A tyrosine on a helix of the bacteriocin immunity protein from Companilactobacillus is the landmark of this binding site. With a nearby leucine and a second tyrosine, it forms a hydrophobic patch edged by asparagines and acidic residues. The binder is a nanobody.

Target sequence: MKLNDNSEAKKVLSELYTDMNNAENVDTDGYCKELILSTYNLLDENYSLTHLFGKLKEDKKVLKALDGMGSGEDYMQKIDWMSHNPGFTVE

Starting nanobody: QVQLQESGGGLVQAGGSLRLSCVASGRTFGLNVMVWFRQAPGKERKFVAAIGDRAIIYAESVKGRFTISRDNAKNTVHLQMNSLKPEDTAVYYCHSTDRSLGVEYWGKGTQVTVSS

The two are predicted to dock like this:
Amino acid sequence: MKLNDNSEAKKVLSELYTDMNNAENVDTDGYCKELILSTYNLLDENYSLTHLFGKLKEDKKVLKALDGMGSGEDYMQKIDWMSHNPGFTVE
Amino acid sequence: QVQLQESGGGLVQAGGSLRLSCVASGRTFGLNVMVWFRQAPGKERKFVAAIGDRAIIYAESVKGRFTISRDNAKNTVHLQMNSLKPEDTAVYYCHSTDRSLGVEYWGKGTQVTVSS
């Protein structure tokens, strides 16, 4: 049994934040990027990863931003996985 | 109206260090996230690092080498750049957005050149 490890969740959020900043005409008002930053901060406070990523998955502006990114489908899959199965191993 | 002014760029040998500063002036209330971008000649602008109220995020290419910090009393953000590589050569821009007005602010940029 391995302990929950927030490092993969942090990696997903930082990569998304980076790619969203580099994408043209995505999240131009900064809403999604601020939400990602606040979610990143909460990972250090022992909040449920499934709950945090569930909120991201359900946010309509996040969905729109992802749709405007070339890597958006990949991030949606990672967010969906984190909302159901974060930090667990099958071993 | 907000003005962003970068400073601290220059020429440095690979492995060296530079410290960039970005001073915000004018109506800076509402600039909660300060961001550094860089643009190498002939390439697209790329994200480097961001600092908000509590969170800090780095691009993977600079993580562990660069440190962003802010001094809210002076409306200044710093980027400490260590272990510089030739691929870090670029014009570095300070950026922020006033989300309530939907206005983006950019500095004029400061040139960083890393020789091998």

Numbering is sequential along each chain, not by an antibody scheme. All structures are modeled, and every outcome is a prediction drawn from them rather than a measurement.

At the start, the binder's framework Phe47 and CDR2 residues Ala50 and Ile57 gather around target Tyr17. Val33 in CDR1 rests on target Glu34 and Leu37, and Arg99 in CDR3 pairs with that glutamate. Each round mutates the parent, meaning the best design so far.

## Round 1: I57V

Binder Ile57 nestles among target Ser14, Tyr17, Leu37 and Tyr40. What does I57V do?

Result: The mutation is computed to be strongly unfavorable, and no reliable binding pose emerges. Valine is only one carbon smaller, which suggests that this patch needs to be closely filled.

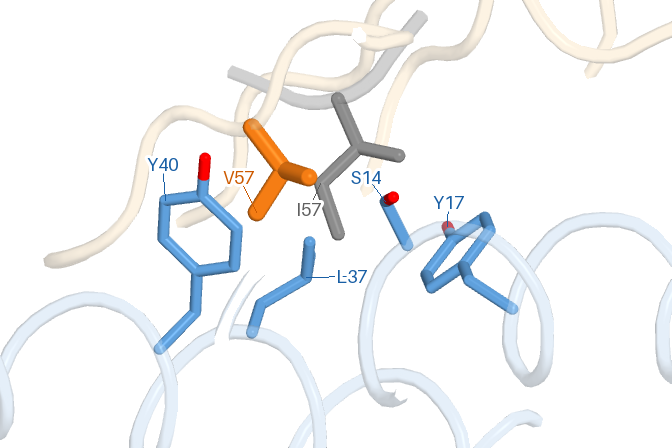
I57V beside target Ser14, Tyr17, Leu37 and Tyr40, with the old side chain gray, the new one orange and target residues blue. Here and below, any dashes link polar atoms that lie close in one sampled model; the discussion ignores those that don't recur across predictions.

## Round 2: E104Q

Glu104 in the binder's CDR3 grazes target Thr28. How does E104Q fare?

Result: It is computed to be favorable and joins the parent. Gln104 hydrogen-bonds to the backbone of Thr28. An amide can donate a hydrogen bond where a carboxylate cannot, and shedding negative charge may also help near this acidic target loop.

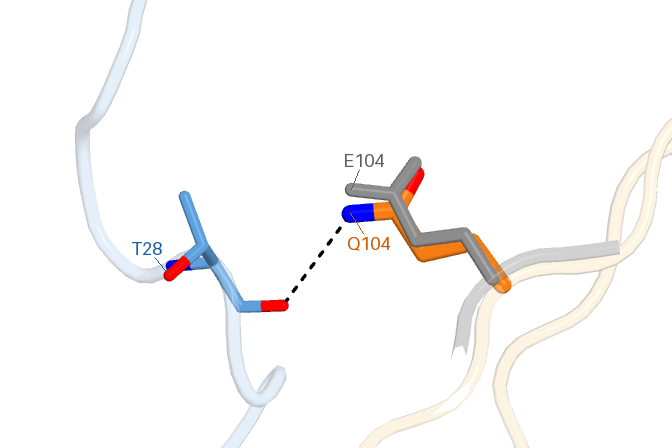
E104Q beside target Thr28.

## Round 3: A55F and I56K

In CDR2, binder Ala55 rests on target Leu37, and Ile56 brushes target Tyr40. What follows from A55F with I56K?

Result: The pair is computed to be highly unfavorable, leaving no dependable pose. The phenyl ring may crowd the target helix, but its effect cannot be separated from the lysine's.

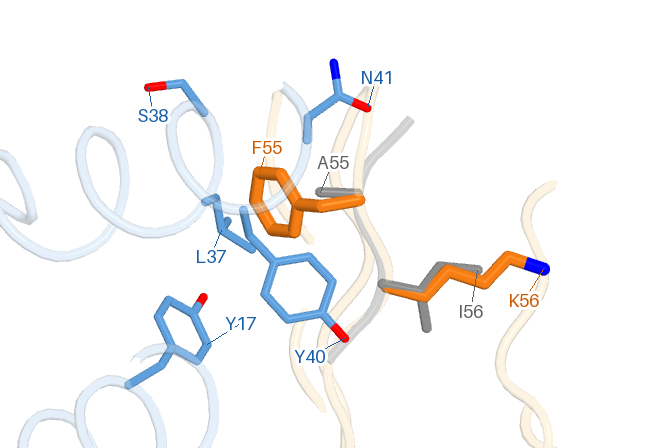
A55F and I56K laid onto the parent's pose, near target Tyr17, Leu37, Tyr40 and Asn41.

## Round 4: R99K

Binder Arg99 lies against target Gly30, Tyr31 and Glu34, forming a salt bridge with the last. What is the effect of R99K?

Result: Although it keeps the charge, lysine is computed to be very unfavorable. The binder cannot be placed with confidence, so positive charge alone seems insufficient here.

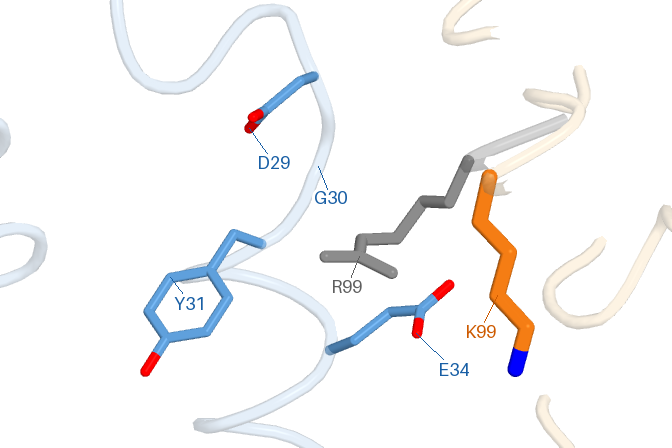
R99K laid onto the parent's pose, near target Asp29, Gly30, Tyr31 and Glu34.

## Round 5: G52M

Gly52 in the binder's CDR2 has no consistent contact with the target. What happens with G52M?

Result: Methionine is computed to be favorable and is carried forward. It lies on target Leu37 and Ser38, probably filling vacant space along the helix. Target Asn41 also gains a hydrogen bond with the backbone of binder Ala55, while losing its packing against binder Arg54.

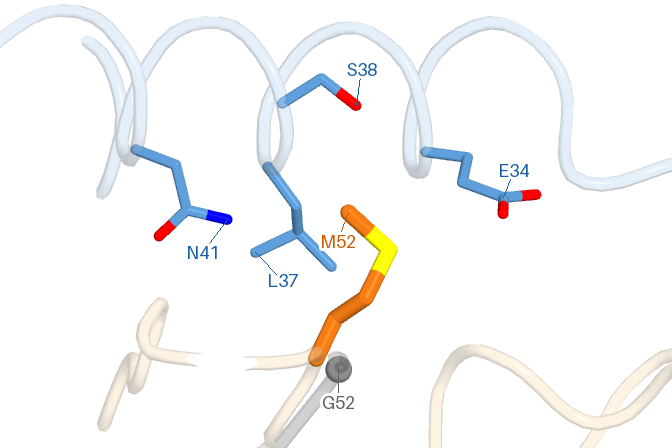
G52M beside target Glu34, Leu37, Ser38 and Asn41.

## Round 6: A59I and T97P

Binder Ala59 in CDR2 skims target Thr18, and Thr97 in CDR3 skims target Asp29. How do A59I and T97P fare together?

Result: This combination is computed to be markedly unfavorable. Neither new residue holds a contact, and the binder shifts, losing Phe37's packing on target Asn21 and Arg99's salt bridge. Added bulk or a proline-constrained loop could be responsible.

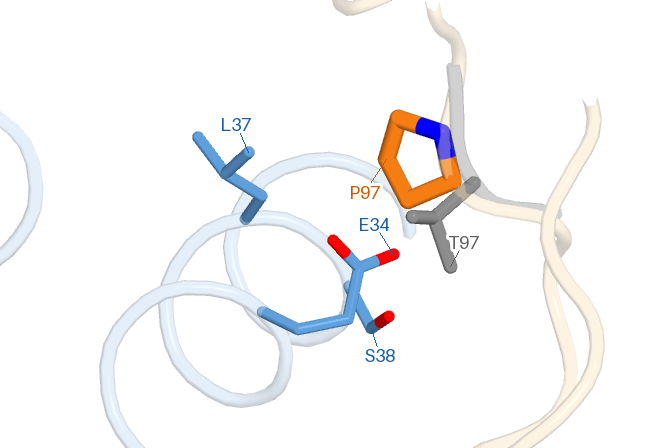
T97P with the parent laid onto the new pose, near target Glu34, Leu37 and Ser38.

## Round 7: R54G

In the parent's CDR2, Arg54 forms a salt bridge with target Glu45. What does R54G change?

Result: The mutation is computed to be roughly neutral, and the parent stays. Gly54 only brushes target Asn41, and binder Ala55 loses its backbone hydrogen bond to that residue. The salt bridge appears to add little, as is common for exposed ion pairs.

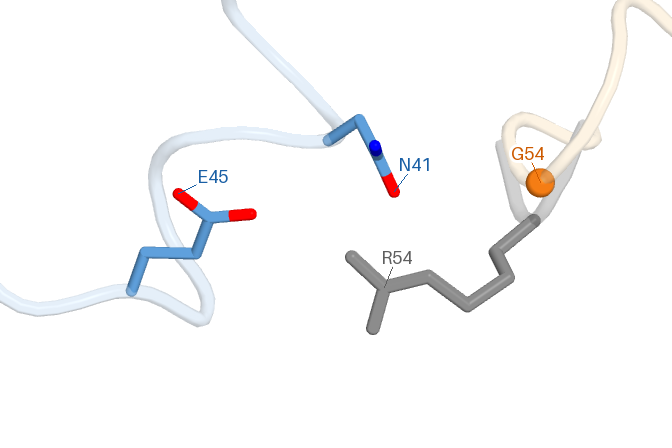
R54G beside target Asn41 and Glu45.

## Round 8: A55G

Binder Ala55 touches target Leu37 and hydrogen-bonds through its backbone to target Asn41. How does A55G compare?

Result: Removing the methyl group is computed to be strongly unfavorable, with no convincing pose. Lost packing and a more flexible CDR2 backbone are both plausible causes.

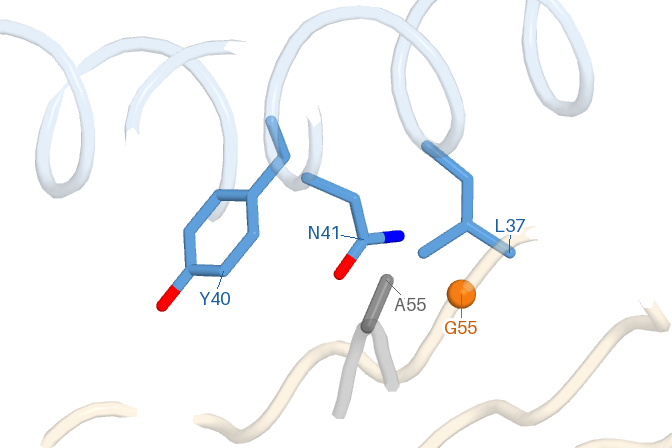
A55G beside target Leu37, Tyr40 and Asn41.

## Round 9: R99V

Binder Arg99 contacts target Tyr31 and pairs with target Glu34. What comes of R99V?

Result: Valine is computed to be highly unfavorable, and the binder finds no reliable placement. It cannot form the salt bridge, and its branching near the backbone may suit this loop poorly.

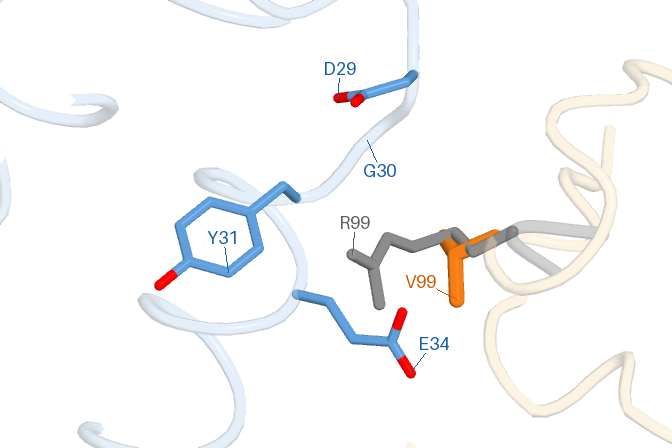
R99V laid onto the parent's pose, near target Asp29, Gly30, Tyr31 and Glu34.

## Round 10: V33E and R99K

Binder Val33 sits on target Glu34 and Leu37, while binder Arg99 meets target Tyr31 and Glu34. What do V33E and R99K do together?

Result: The double mutation is computed to be very unfavorable and yields no trustworthy pose. Glu33 might repel target Glu34, but R99K already does comparable harm alone, so the effect of V33E is unknown.

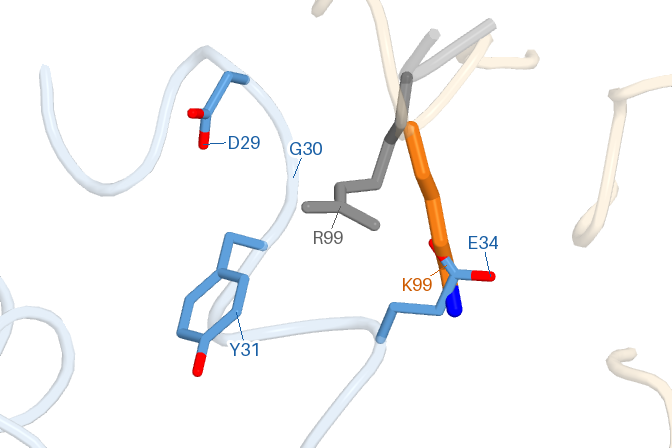
R99K from this pair laid onto the parent's pose, near target Tyr31 and Glu34.

## Round 11: A55N

Binder Ala55 lies against target Leu37, its backbone bonded to target Asn41. Where does A55N lead?

Result: Asparagine is computed to be strongly unfavorable. It contacts Leu37 and Asn41 and hydrogen-bonds to target Ser38, while binder Lys63 bonds to target Tyr40 and Arg99 reaches target Asp29. However, binder Val33, Met52 and Gln104 lose their respective contacts with target Leu37, Ser38 and Thr28. Accommodating the larger side chain seems to cost more than the new contacts repay.

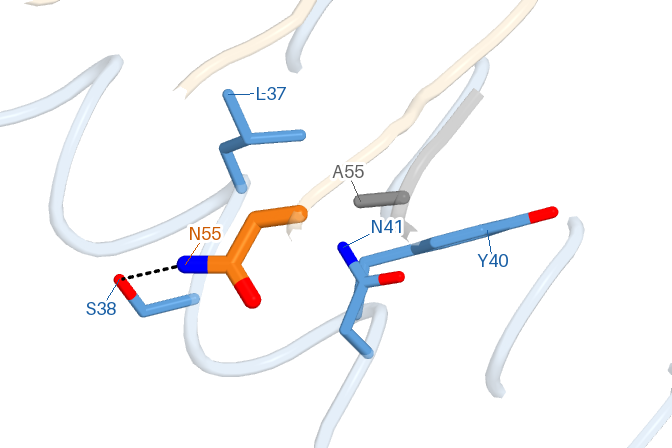
A55N beside target Leu37, Ser38, Tyr40 and Asn41.

## Round 12: Q104H

Binder Gln104 hydrogen-bonds to the backbone of target Thr28. What is the outcome of Q104H?

Result: The swap is computed to be sharply unfavorable, leaving the pose uncertain. Histidine can also donate a hydrogen bond, but its rigid ring may not reproduce glutamine's geometry.

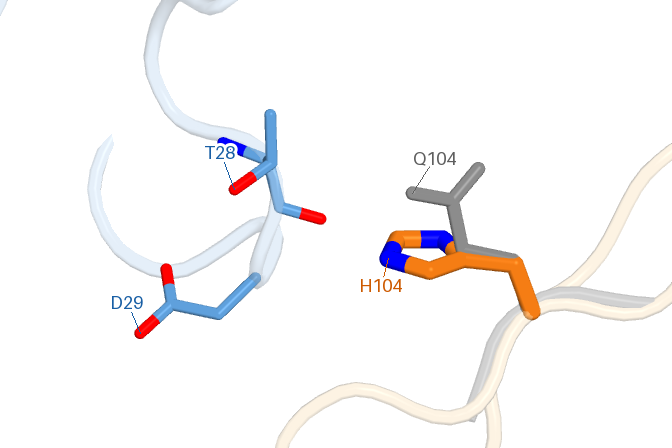
Q104H laid onto the parent's pose, near target Thr28 and Asp29.

## Round 13: R54G and I56A

Binder Arg54 pairs with target Glu45, and binder Ile56 grazes target Tyr40. How does R54G with I56A turn out?

Result: Together they are computed to be unfavorable. Gly54 holds no contact, Ala56 still grazes Tyr40, and binder Ala55 trades its hydrogen bond to target Asn41 for packing. Since R54G alone is about neutral, the loss points to I56A or the combination, perhaps through weaker support for CDR2.

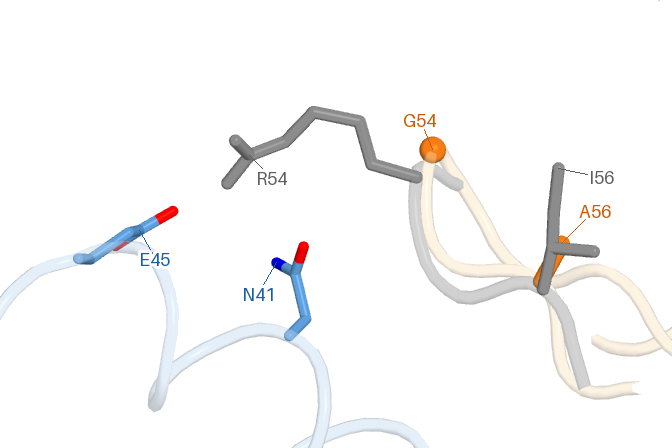
R54G and I56A, with target Asn41 and Glu45.

## Round 14: I56L and R99G

Binder Ile56 lightly touches target Tyr40, while binder Arg99 leans on target Tyr31 and forms a salt bridge with Glu34. What happens with I56L and R99G?

Result: The pair is computed to be favorable, and both mutations enter the parent. Leu56 still only brushes Tyr40, and Gly99 scarcely meets Glu34. Binder Arg54, however, gains hydrogen bonds with target Asn41, involving the backbone of each. Leucine may adjust CDR2, or glycine may let CDR3 relax in a way that lysine and valine cannot. Neither mutation can be credited alone.

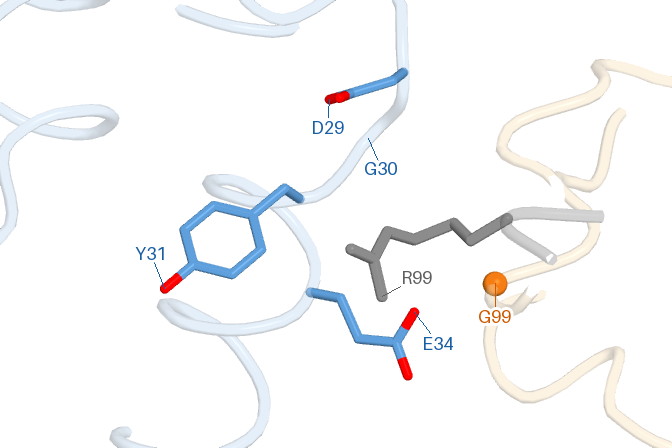
R99G beside target Asp29, Gly30, Tyr31 and Glu34.

## Round 15: M52L

Binder Met52 now lies across target Glu34 and Leu37, with a backbone hydrogen bond to target Asn41. How does M52L fare?

Result: Though also hydrophobic, leucine is computed to be highly unfavorable, and no dependable pose remains. Its branched side chain probably cannot follow the helix surface as flexible methionine does.

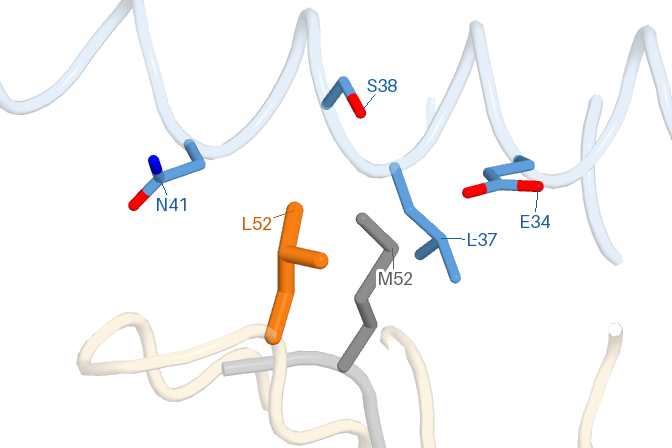
M52L beside target Glu34, Leu37, Ser38 and Asn41.

## Round 16: Y58P

Tyr58 in the binder's CDR2 makes glancing contact with target Thr18. What does Y58P do?

Result: Proline is computed to be very unfavorable, giving no credible pose. So slight a contact does not explain this. More likely, proline distorts the backbone that positions the neighboring Ile57.

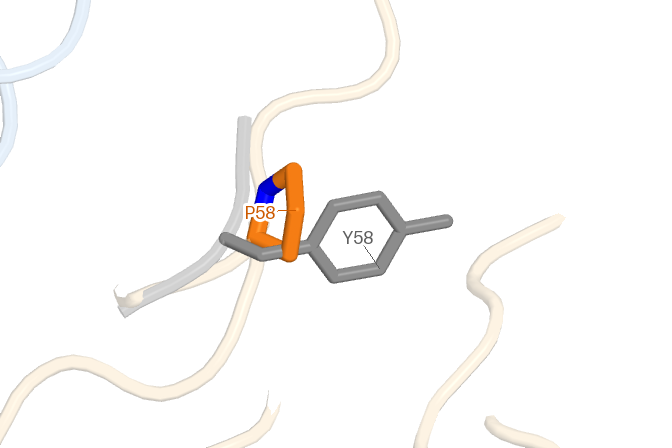
Y58P laid onto the parent's pose, with no target residue close enough to be drawn.

## Round 17: I57S and G99L

Binder Ile57 contacts target Ser14, Tyr17, Leu37 and Tyr40, while binder Gly99 skims target Glu34. What follows from I57S with G99L?

Result: This variant is computed to be strongly unfavorable and cannot be placed reliably. A small polar serine would likely leave the hydrophobic patch uncovered, though Leu99 may share the blame.

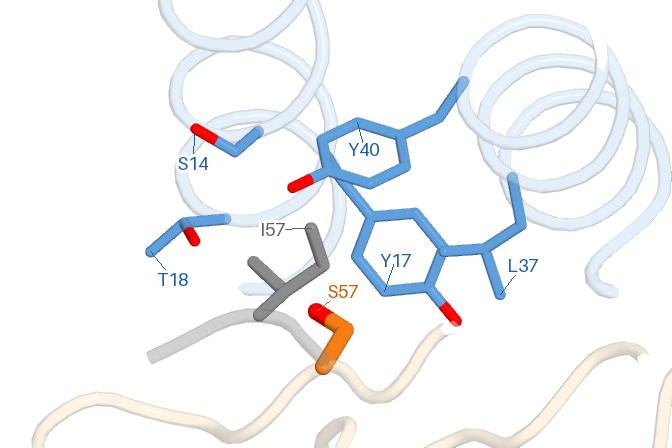
I57S beside target Ser14, Tyr17, Thr18, Leu37 and Tyr40.

## Round 18: I57R

Binder Ile57 occupies the space between target Ser14, Tyr17, Leu37 and Tyr40. What is the effect of I57R?

Result: Arginine is computed to be markedly unfavorable, with no well-defined pose. A long, charged side chain probably fits neither the shape nor the largely nonpolar character of this spot.

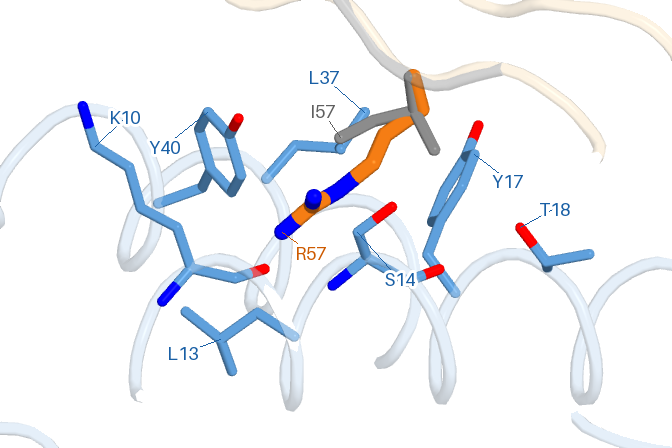
I57R laid onto the parent's pose, near target Lys10, Ser14, Tyr17, Leu37 and Tyr40.

## What the target wants

The best design comes from round 14 and carries G52M, I56L, R99G and E104Q. It is computed to be far more favorable than the start, with a confidently modeled interface.

Final nanobody: QVQLQESGGGLVQAGGSLRLSCVASGRTFGLNVMVWFRQAPGKERKFVAAIMDRALIYAESVKGRFTISRDNAKNTVHLQMNSLKPEDTAVYYCHSTDGSLGVQYWGKGTQVTVSS

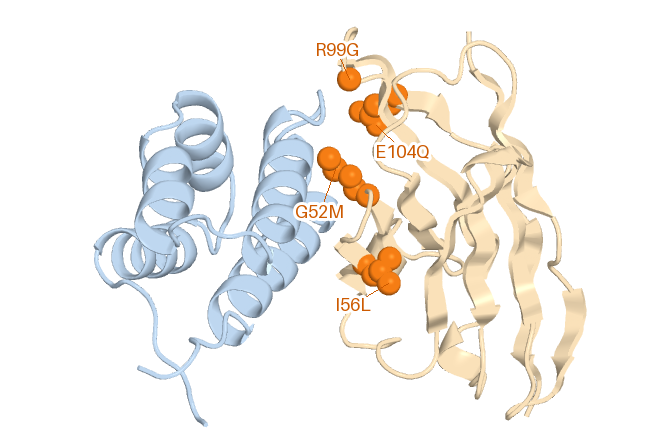
The whole final complex, with the target pale blue, the binder pale orange and side chains that differ from the start as orange spheres.

The predictions favor closely fitted hydrophobic cover over target Tyr17, Leu37 and Tyr40. On the binder, that means isoleucine at 57, flexible methionine at 52 and alanine at 55, where both glycine and asparagine do much worse. Binder Val33, Phe37, Phe47 and Ala50 extend the packing, though none is tested alone.

Around this core, the favored design uses hydrogen bonds. The backbones of binder Met52, Arg54 and Ala55 engage target Asn41, binder Asn32 bonds to target Glu34, and glutamine at 104, preferred over glutamate and histidine, reaches the backbone of target Thr28. Salt bridges appear less essential: Arg54 can be removed with little predicted change in an earlier parent, and Arg99 can give way to glycine, at least alongside Leu56.

The predictions argue against shortening or charging binder position 57, resizing 55, and placing leucine at 52, proline at 58, or lysine or valine at 99. Even conservative swaps are computed to be costly here, so a side chain's exact shape appears to matter as much as its chemical class.